# Reshaping a minibinder for a Methylobacterium phage tail protein

The target was a phage tail protein from Methylobacterium, or possibly one domain of it, and the binder was a helical miniprotein of 88 residues.

Target sequence: MAEFDIKGVTYRSGKMVGLTQIHVLRRAAPVIKPLFSGMATGMTPDVAGAIIEGLGELPDEKMNYILDHTLAVVEMKQDDQRWAKIKSTNGMAFMFDEIGRNGLLMLTISAYVLYDNYYPLFLEAPLLFSGGGQFQLPN

Starting design: MTEEELEEFLKKFDSAEEMLNYIRKMKAKVDKGEELSEEEQARFLAVFHALIMKHGPELSDDEFEEAIDLGYDIIMSMIKQLEEEAKQ

Structure prediction before any mutation:
């Protein structure tokens, strides 16, 4: 899991299941181009800002789909060093009001999830398939 | 195919547009109901990966979105093929 900090709070991103990554990728296509434009030596403020701006400009259906699936794999670090999911098990509620009432924070967290799920893993996927000579089903 | 073989295949493309045309060709094959061979699958994934990850800035925004949409359709077809084979 990749950790990131926003305003003194530590989050970590899990990986979306392989089919979810593909479904999210199609919807995120208009906003993920900055991940691949040579800005991607890390999740810089410029890359994050570009993705956040793009997410905010999407039609609500696409934006909500992306938010629903990216935020579902996020945990927030607690005072006792435990990790707690920011979404309920069924995905219908935010577990923390400070996130559920803050649209910019949601978009920012989502941008970090998109970066973590697409930049490192997607880059490696074709080479992993070619090593075996076979396409493998994503999880 | 080996990583070296896929890299040599990728060198045959002179532009992102040629890579996108290859993706369009694979989509047309899938639309006809043809299954992609293991070699075709590996080549498609290598071209798609290179197009998006290395040559994305060379595409217009519309072309980039097209590449993602076409690649998505081909990948979903490949998954369906593998799922049907796994039921045997």

The site was largely helical. One stretch of the target ran from Leu19 to Phe36 and included the positively charged Arg26 and Lys33, while another presented Phe122, Phe129 and, on a loop, Phe135. The binder met them mainly with its third and fourth helices.

All structures and outcomes here were computed, and none was tested experimentally. Each step altered the working design, the best one so far, and was judged against it.

## Step 1: H49F

The binder's His49, on helix 3, rested against the target's Phe122. The predicted binding outcome for H49F was a gain, and it became the working design. Phe49 kept that contact and also reached the target's Ala125, Pro126 and Phe129. A larger, nonpolar ring probably suited this hydrophobic patch better than polar histidine.

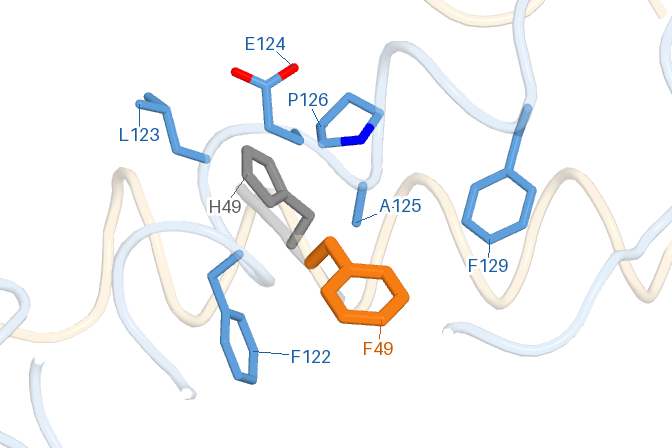
H49F near the target's Phe122, Ala125, Pro126 and Phe129, with the old side chain gray, the new one orange and target residues blue. These views use one predicted model apiece and draw its polar contacts as dashes; only those that persist from model to model count as bonds in the text.

## Step 2: Q41A, I52L and I68L

Gln41 grazed the target's Phe135, Ile52 lay against Phe36 and Phe122, and Ile68 met Leu25 and Ala29. The complex bearing these substitutions was predicted to be far looser, and they were dropped. The binder could not be placed reliably. Leucine branches differently from isoleucine and may have fitted poorly, though no single change could be blamed.

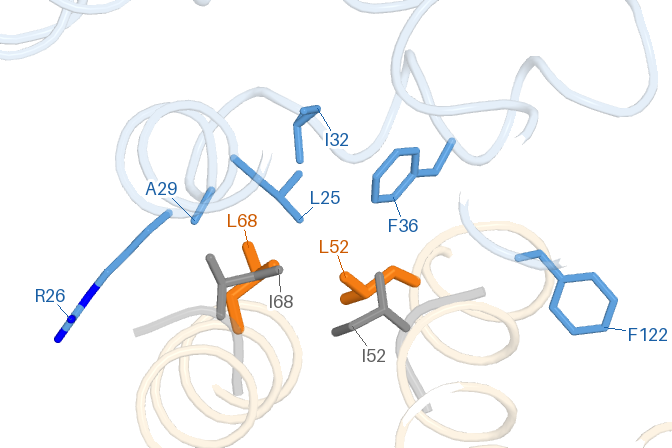
I68L and I52L near the target's Leu25, Ala29, Phe36 and Phe122.

## Step 3: F48V and Y72F

Phe48 touched the target's Phe122, while Tyr72 lay along Ile22, His23 and Arg26 and hydrogen-bonded to His23. In this variant, the modelled interaction was greatly weakened, so the working design stood. No dependable binding arrangement emerged. Losing either the ring at 48 or the hydroxyl at 72 could have contributed.

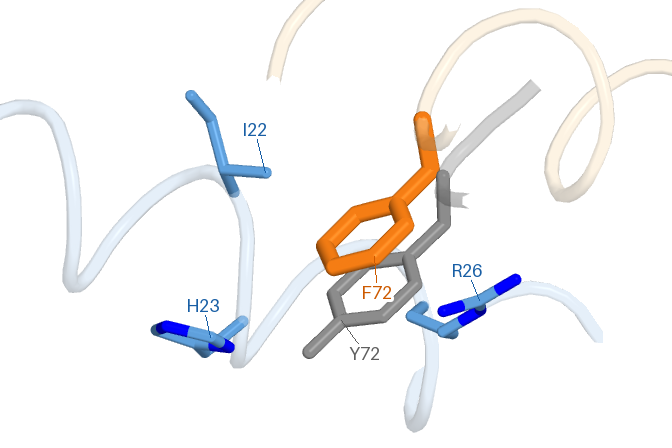
Y72F beside the target's Ile22, His23 and Arg26.

## Step 4: F64Y, E65D and L82W

On helix 4, Phe64 nestled against the target's Ile32, Lys33 and Phe36, Glu65 touched Ala29 and Pro30, and Leu82 met Phe135. The computed binding outcome was a large loss, and the trio was discarded. The binder's placement was uncertain. A hydroxyl among nonpolar neighbours, a shorter acid or a bulky tryptophan might each have disturbed the fit.

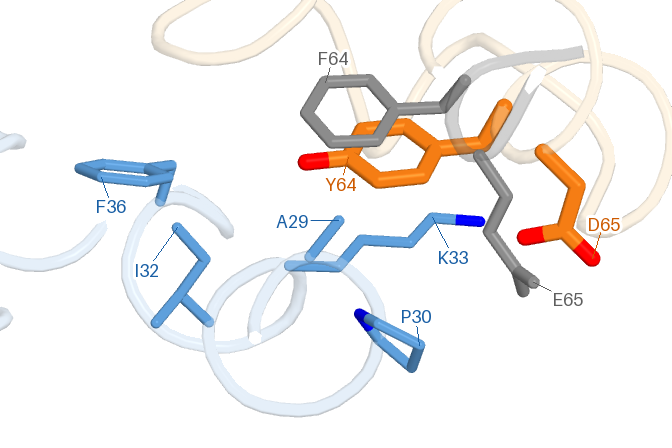
F64Y and E65D near the target's Ala29, Pro30, Ile32, Lys33 and Phe36.

## Step 5: Q41V, L45S and D69W

Gln41 skimmed the target's Phe135, Leu45 contacted Phe129 and Phe135, and Asp69 formed a salt bridge with Arg26. The complex was expected to be looser, and the substitutions were not kept.

Val41 only brushed the target, Ser45 lost Phe135, and Trp69 leaned on Arg26 without pairing with its charge. New contacts from Met76 to the target's Leu19 and Ile22 apparently did not compensate.

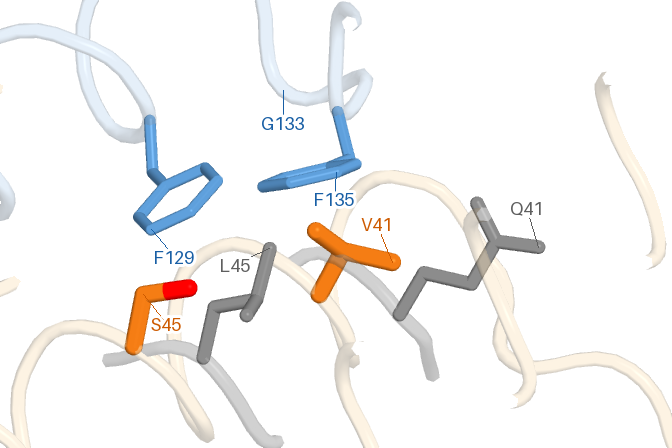
L45S and Q41V near the target's Phe129, Gly133 and Phe135.

## Step 6: V30T

Val30, on helix 2, had no lasting contact with the target. In the V30T variant, the predicted interaction was preserved, and the working design stayed as it was. Threonine also remained clear of the interface, which probably explains the indifference.

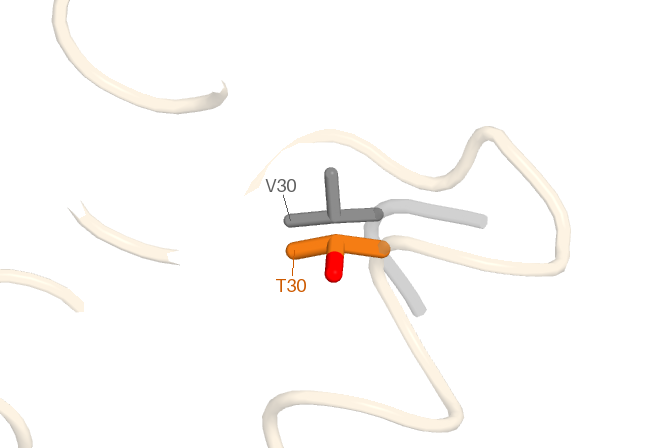
V30T, with no target residue close enough to draw.

## Step 7: E35N, A50G and S77A

Glu35 in a loop, Ala50 on helix 3 and Ser77 on helix 4 all lacked persistent target contacts. The predicted binding outcome was a gain, and all three were carried forward. The replacements did not engage the target either, although Phe49 now reached its Leu121. The helices may have settled differently, but the contacts offered no clear explanation.

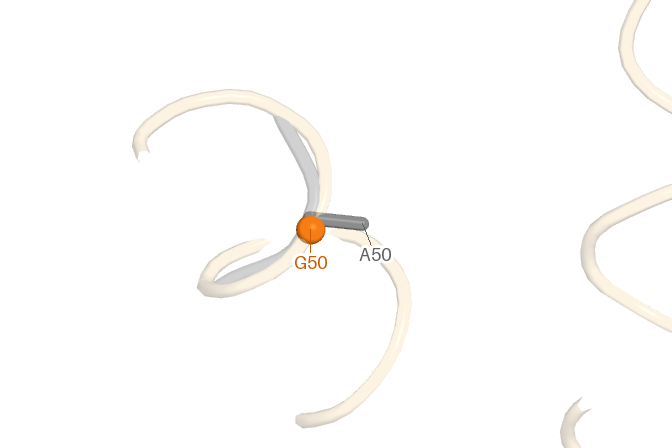
A50G, with no target residue within drawing range.

## Step 8: I75A and L82H

Ile75 and Leu82, on helix 4, both rested against the target's Phe135. The modelled complex was likely looser than with the working design, which was retained. Ala75 fell out of contact, while His82 still met Phe135. Shrinking one partner and making the other polar plausibly left that ring less well covered.

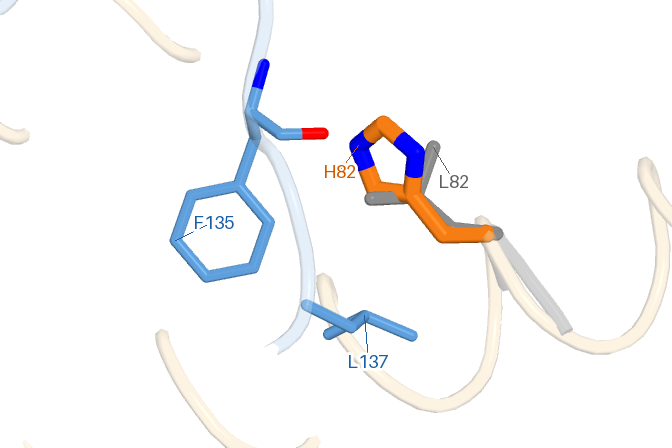
L82H beside the target's Phe135 and Leu137.

## Step 9: M53G and D69E

Met53 spanned the target's Phe36, Tyr119, Phe122 and Leu123, and Asp69 was salt-bridged to Arg26. In this variant, the computed interaction was strengthened, and both substitutions joined the working design.

Gly53 only skimmed that hydrophobic cluster, and Glu69 touched Arg26 without the salt bridge. These thinner contacts did not explain the result. Removing methionine may have relieved crowding, but the substitution was never tested alone.

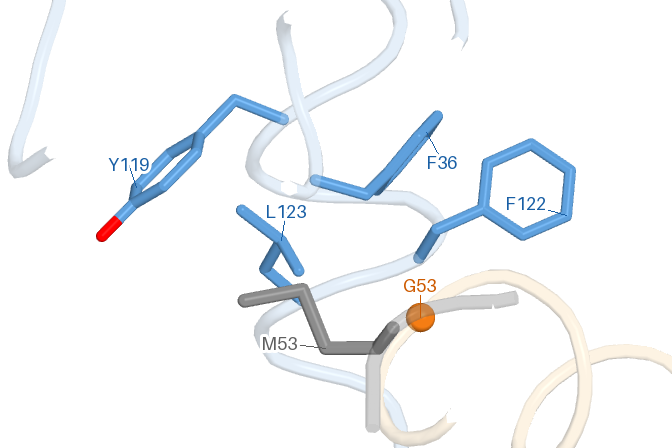
M53G facing the target's Phe36, Tyr119, Phe122 and Leu123.

## Step 10: F64K and E69Q

Phe64 sat against the target's Ile32, Lys33 and Phe36, and Glu69 against Arg26. The predicted binding outcome was a large loss, and neither substitution was kept. No trustworthy complex emerged. Lysine would put a positive charge beside the target's Lys33 in place of a hydrophobic ring, while glutamine would remove a negative charge near Arg26.

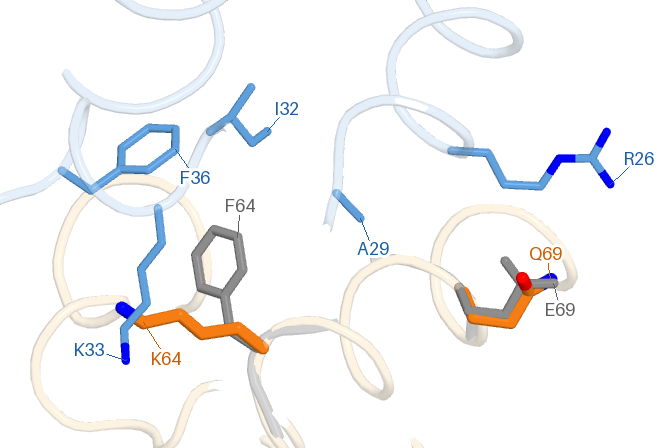
F64K and E69Q, laid onto the earlier design's pose, near the target's Arg26, Ala29, Ile32, Lys33 and Phe36.

## Step 11: E85Q

Glu85, near the end of helix 4, made no sustained target contact. The complex bearing E85Q was predicted to be about as tight, so the working design was unchanged. Gln85 stayed unengaged too, suggesting that this charge mattered little.

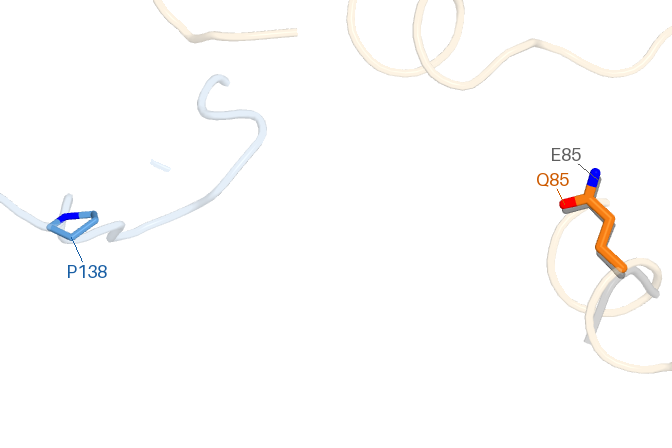
E85Q near the target's Pro138.

## Step 12: E65V and Y72D

Glu65 lay over the target's Ala29 and Pro30, while Tyr72 touched Ile22 and Arg26 and hydrogen-bonded to His23. In this variant, the modelled interaction was strengthened, and the pair was adopted.

Val65 offered the same neighbours a nonpolar surface. Asp72 gave up His23 but hydrogen-bonded to the backbone of Arg26. Nearby, the binder's Asp73 gained a salt bridge to Arg26, Ile75 reached Ile22 and Met76 reached Leu19, although Glu69 loosened its hold on Arg26. Removing the bulky tyrosine may have let helix 4 settle closer, but the two substitutions shared the credit.

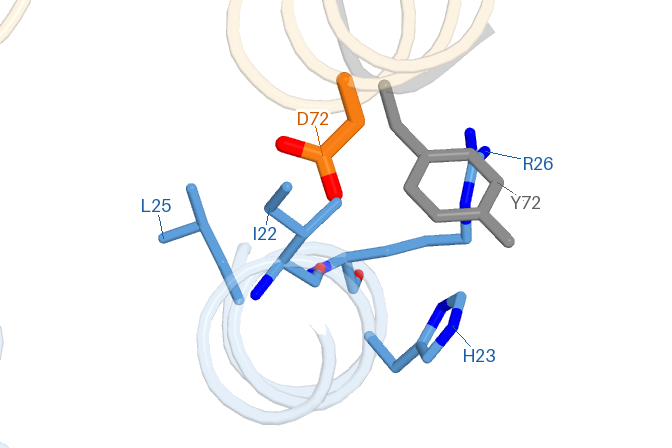
Y72D beside the target's Ile22, His23, Leu25 and Arg26.

## Step 13: M1A and S60R

Met1 and Ser60, both outside the helices, grazed the target's Gly132 and Lys33, respectively. The expected binding outcome was a wash, and neither substitution was retained. Ala1 brushed Gly133 and Arg60 brushed Lys33, contacts probably too marginal to matter.

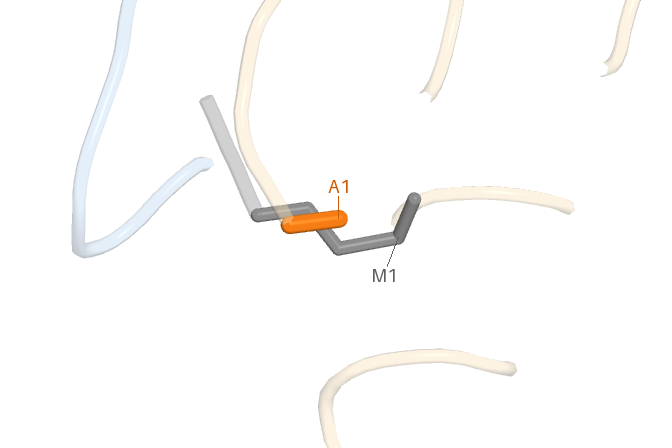
M1A, with no target residue near enough to show.

## Step 14: F49N and G53K

Phe49 covered the target's Leu121, Phe122 and Ala125, while Gly53 lay lightly against Phe36, Phe122 and Leu123. The complex was predicted to be much looser, and the pair was set aside.

Asn49 held only Phe122. Lys53 touched that ring too and hydrogen-bonded to the backbone of the target's Pro120. That bond was probably poor compensation for bringing polar and charged groups onto a hydrophobic patch.

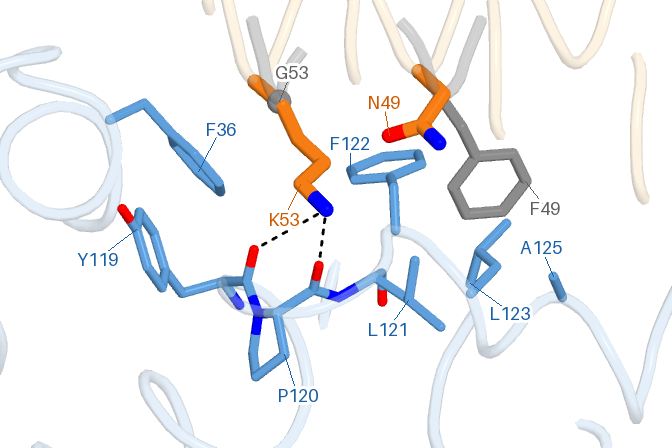
F49N and G53K near the target's Phe36, Pro120, Leu121, Phe122 and Ala125.

## Step 15: G53E and V65M

Gly53 skimmed the target's Phe36, Phe122 and Leu123, and Val65 sat over Ala29 and Pro30. In this variant, the computed interaction was sharply weakened, so the working design remained. The binder found no well-defined position. A charge at 53 again accompanied a large loss, though the longer methionine could also have interfered.

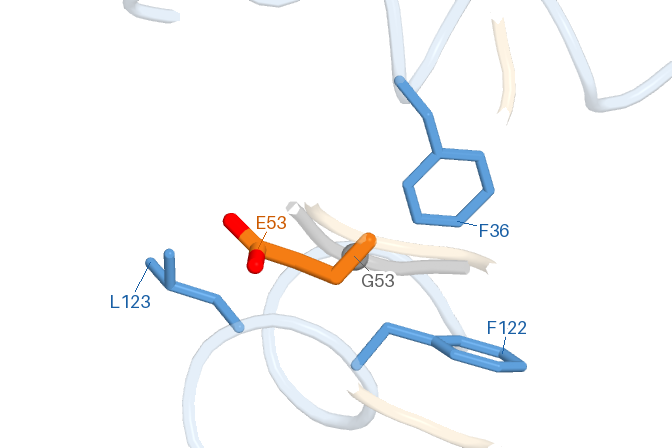
G53E facing the target's Phe36, Phe122 and Leu123.

## Step 16: A42V and E69D

Ala42 had no regular target contact, and Glu69 only brushed the target's Arg26. The predicted binding outcome was a wash, and the substitutions were not adopted. Val42 reached the target's Gly133, and Asp69 made a salt bridge and a backbone hydrogen bond with Arg26. With Asp72 and Asp73 already nearby, another partner for that arginine may have added little.

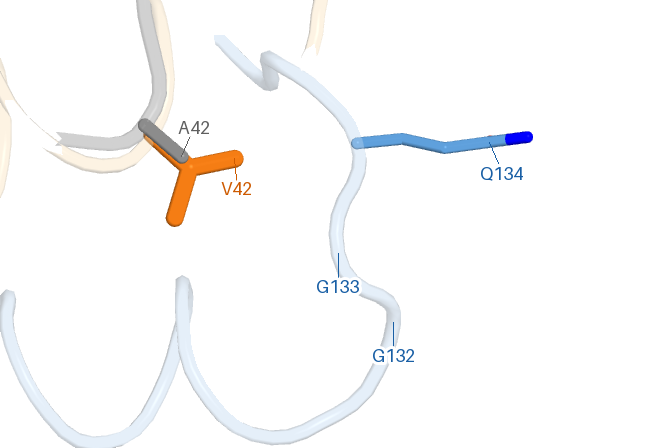
A42V near the target's Gly132, Gly133 and Gln134.

## Step 17: F48L and D61N

Phe48 rested on the target's Phe122, and Asp61 formed a salt bridge with Lys33. The modelled complex was likely far looser, and both substitutions were dropped. Leu48 lost touch with the target, while Asn61 kept a hydrogen bond to Lys33 but no charge pairing. Either loss could have mattered, though this step echoed the earlier variant that lacked the ring at 48.

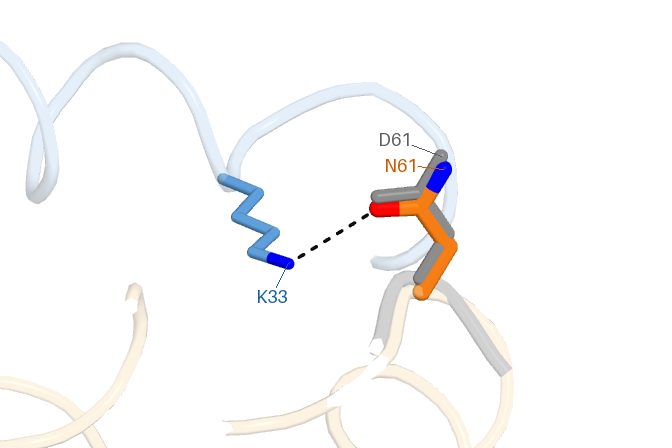
D61N beside the target's Lys33.

## Step 18: Q41K and A42L

Gln41 and Ala42, on helix 3, had no stable contact with the target. In this variant, the predicted interaction was preserved, and the working design was left alone. Neither replacement engaged the target, which probably left the main interface undisturbed.

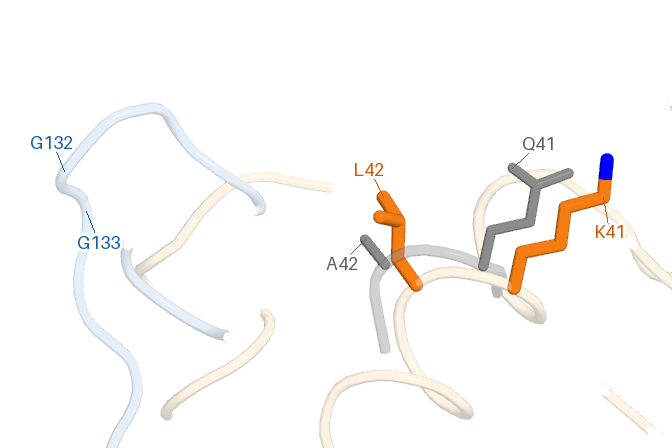
A42L and Q41K near the target's Gly132 and Gly133.

## The resulting design

The overall best came from step 12 and carried E35N, H49F, A50G, M53G, E65V, D69E, Y72D and S77A. Its predicted binding was far better than the starting design's, and its interface was modelled with confidence.

Final design: MTEEELEEFLKKFDSAEEMLNYIRKMKAKVDKGENLSEEEQARFLAVFFGLIGKHGPELSDDEFVEAIELGDDIIMAMIKQLEEEAKQ

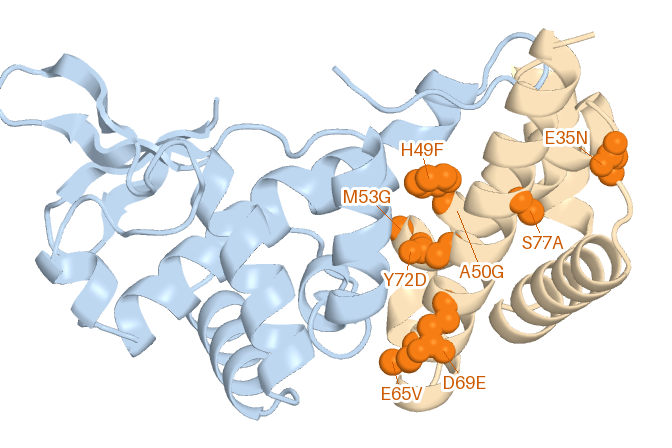
The whole final complex, with the target pale blue, the binder pale orange and side chains that differ from the start as orange spheres.

## What this target wants

On helix 3, the predictions favored hydrophobic cover for the target's phenylalanines: Leu45 against Phe129 and Phe135, Phe48 and Phe49 around Phe122, and Ile52 between Phe36 and Phe122. Phe49 had the clearest support, since it was tested alone. Position 53 did best as glycine.

On helix 4, they favored the binder's Phe64, Val65, Ile68, Ile75 and Met76 along the target's nonpolar surfaces, with acids facing its positive charges: Asp61 at Lys33, and Asp72 and Asp73 at Arg26. Either aspartate or glutamate appeared workable at 69.

The predictions argued against charges at 53, polar groups at 49 or 64, and smaller side chains at 45, 48 or 75. Most of these warnings came from combined substitutions, so the individual causes remained uncertain.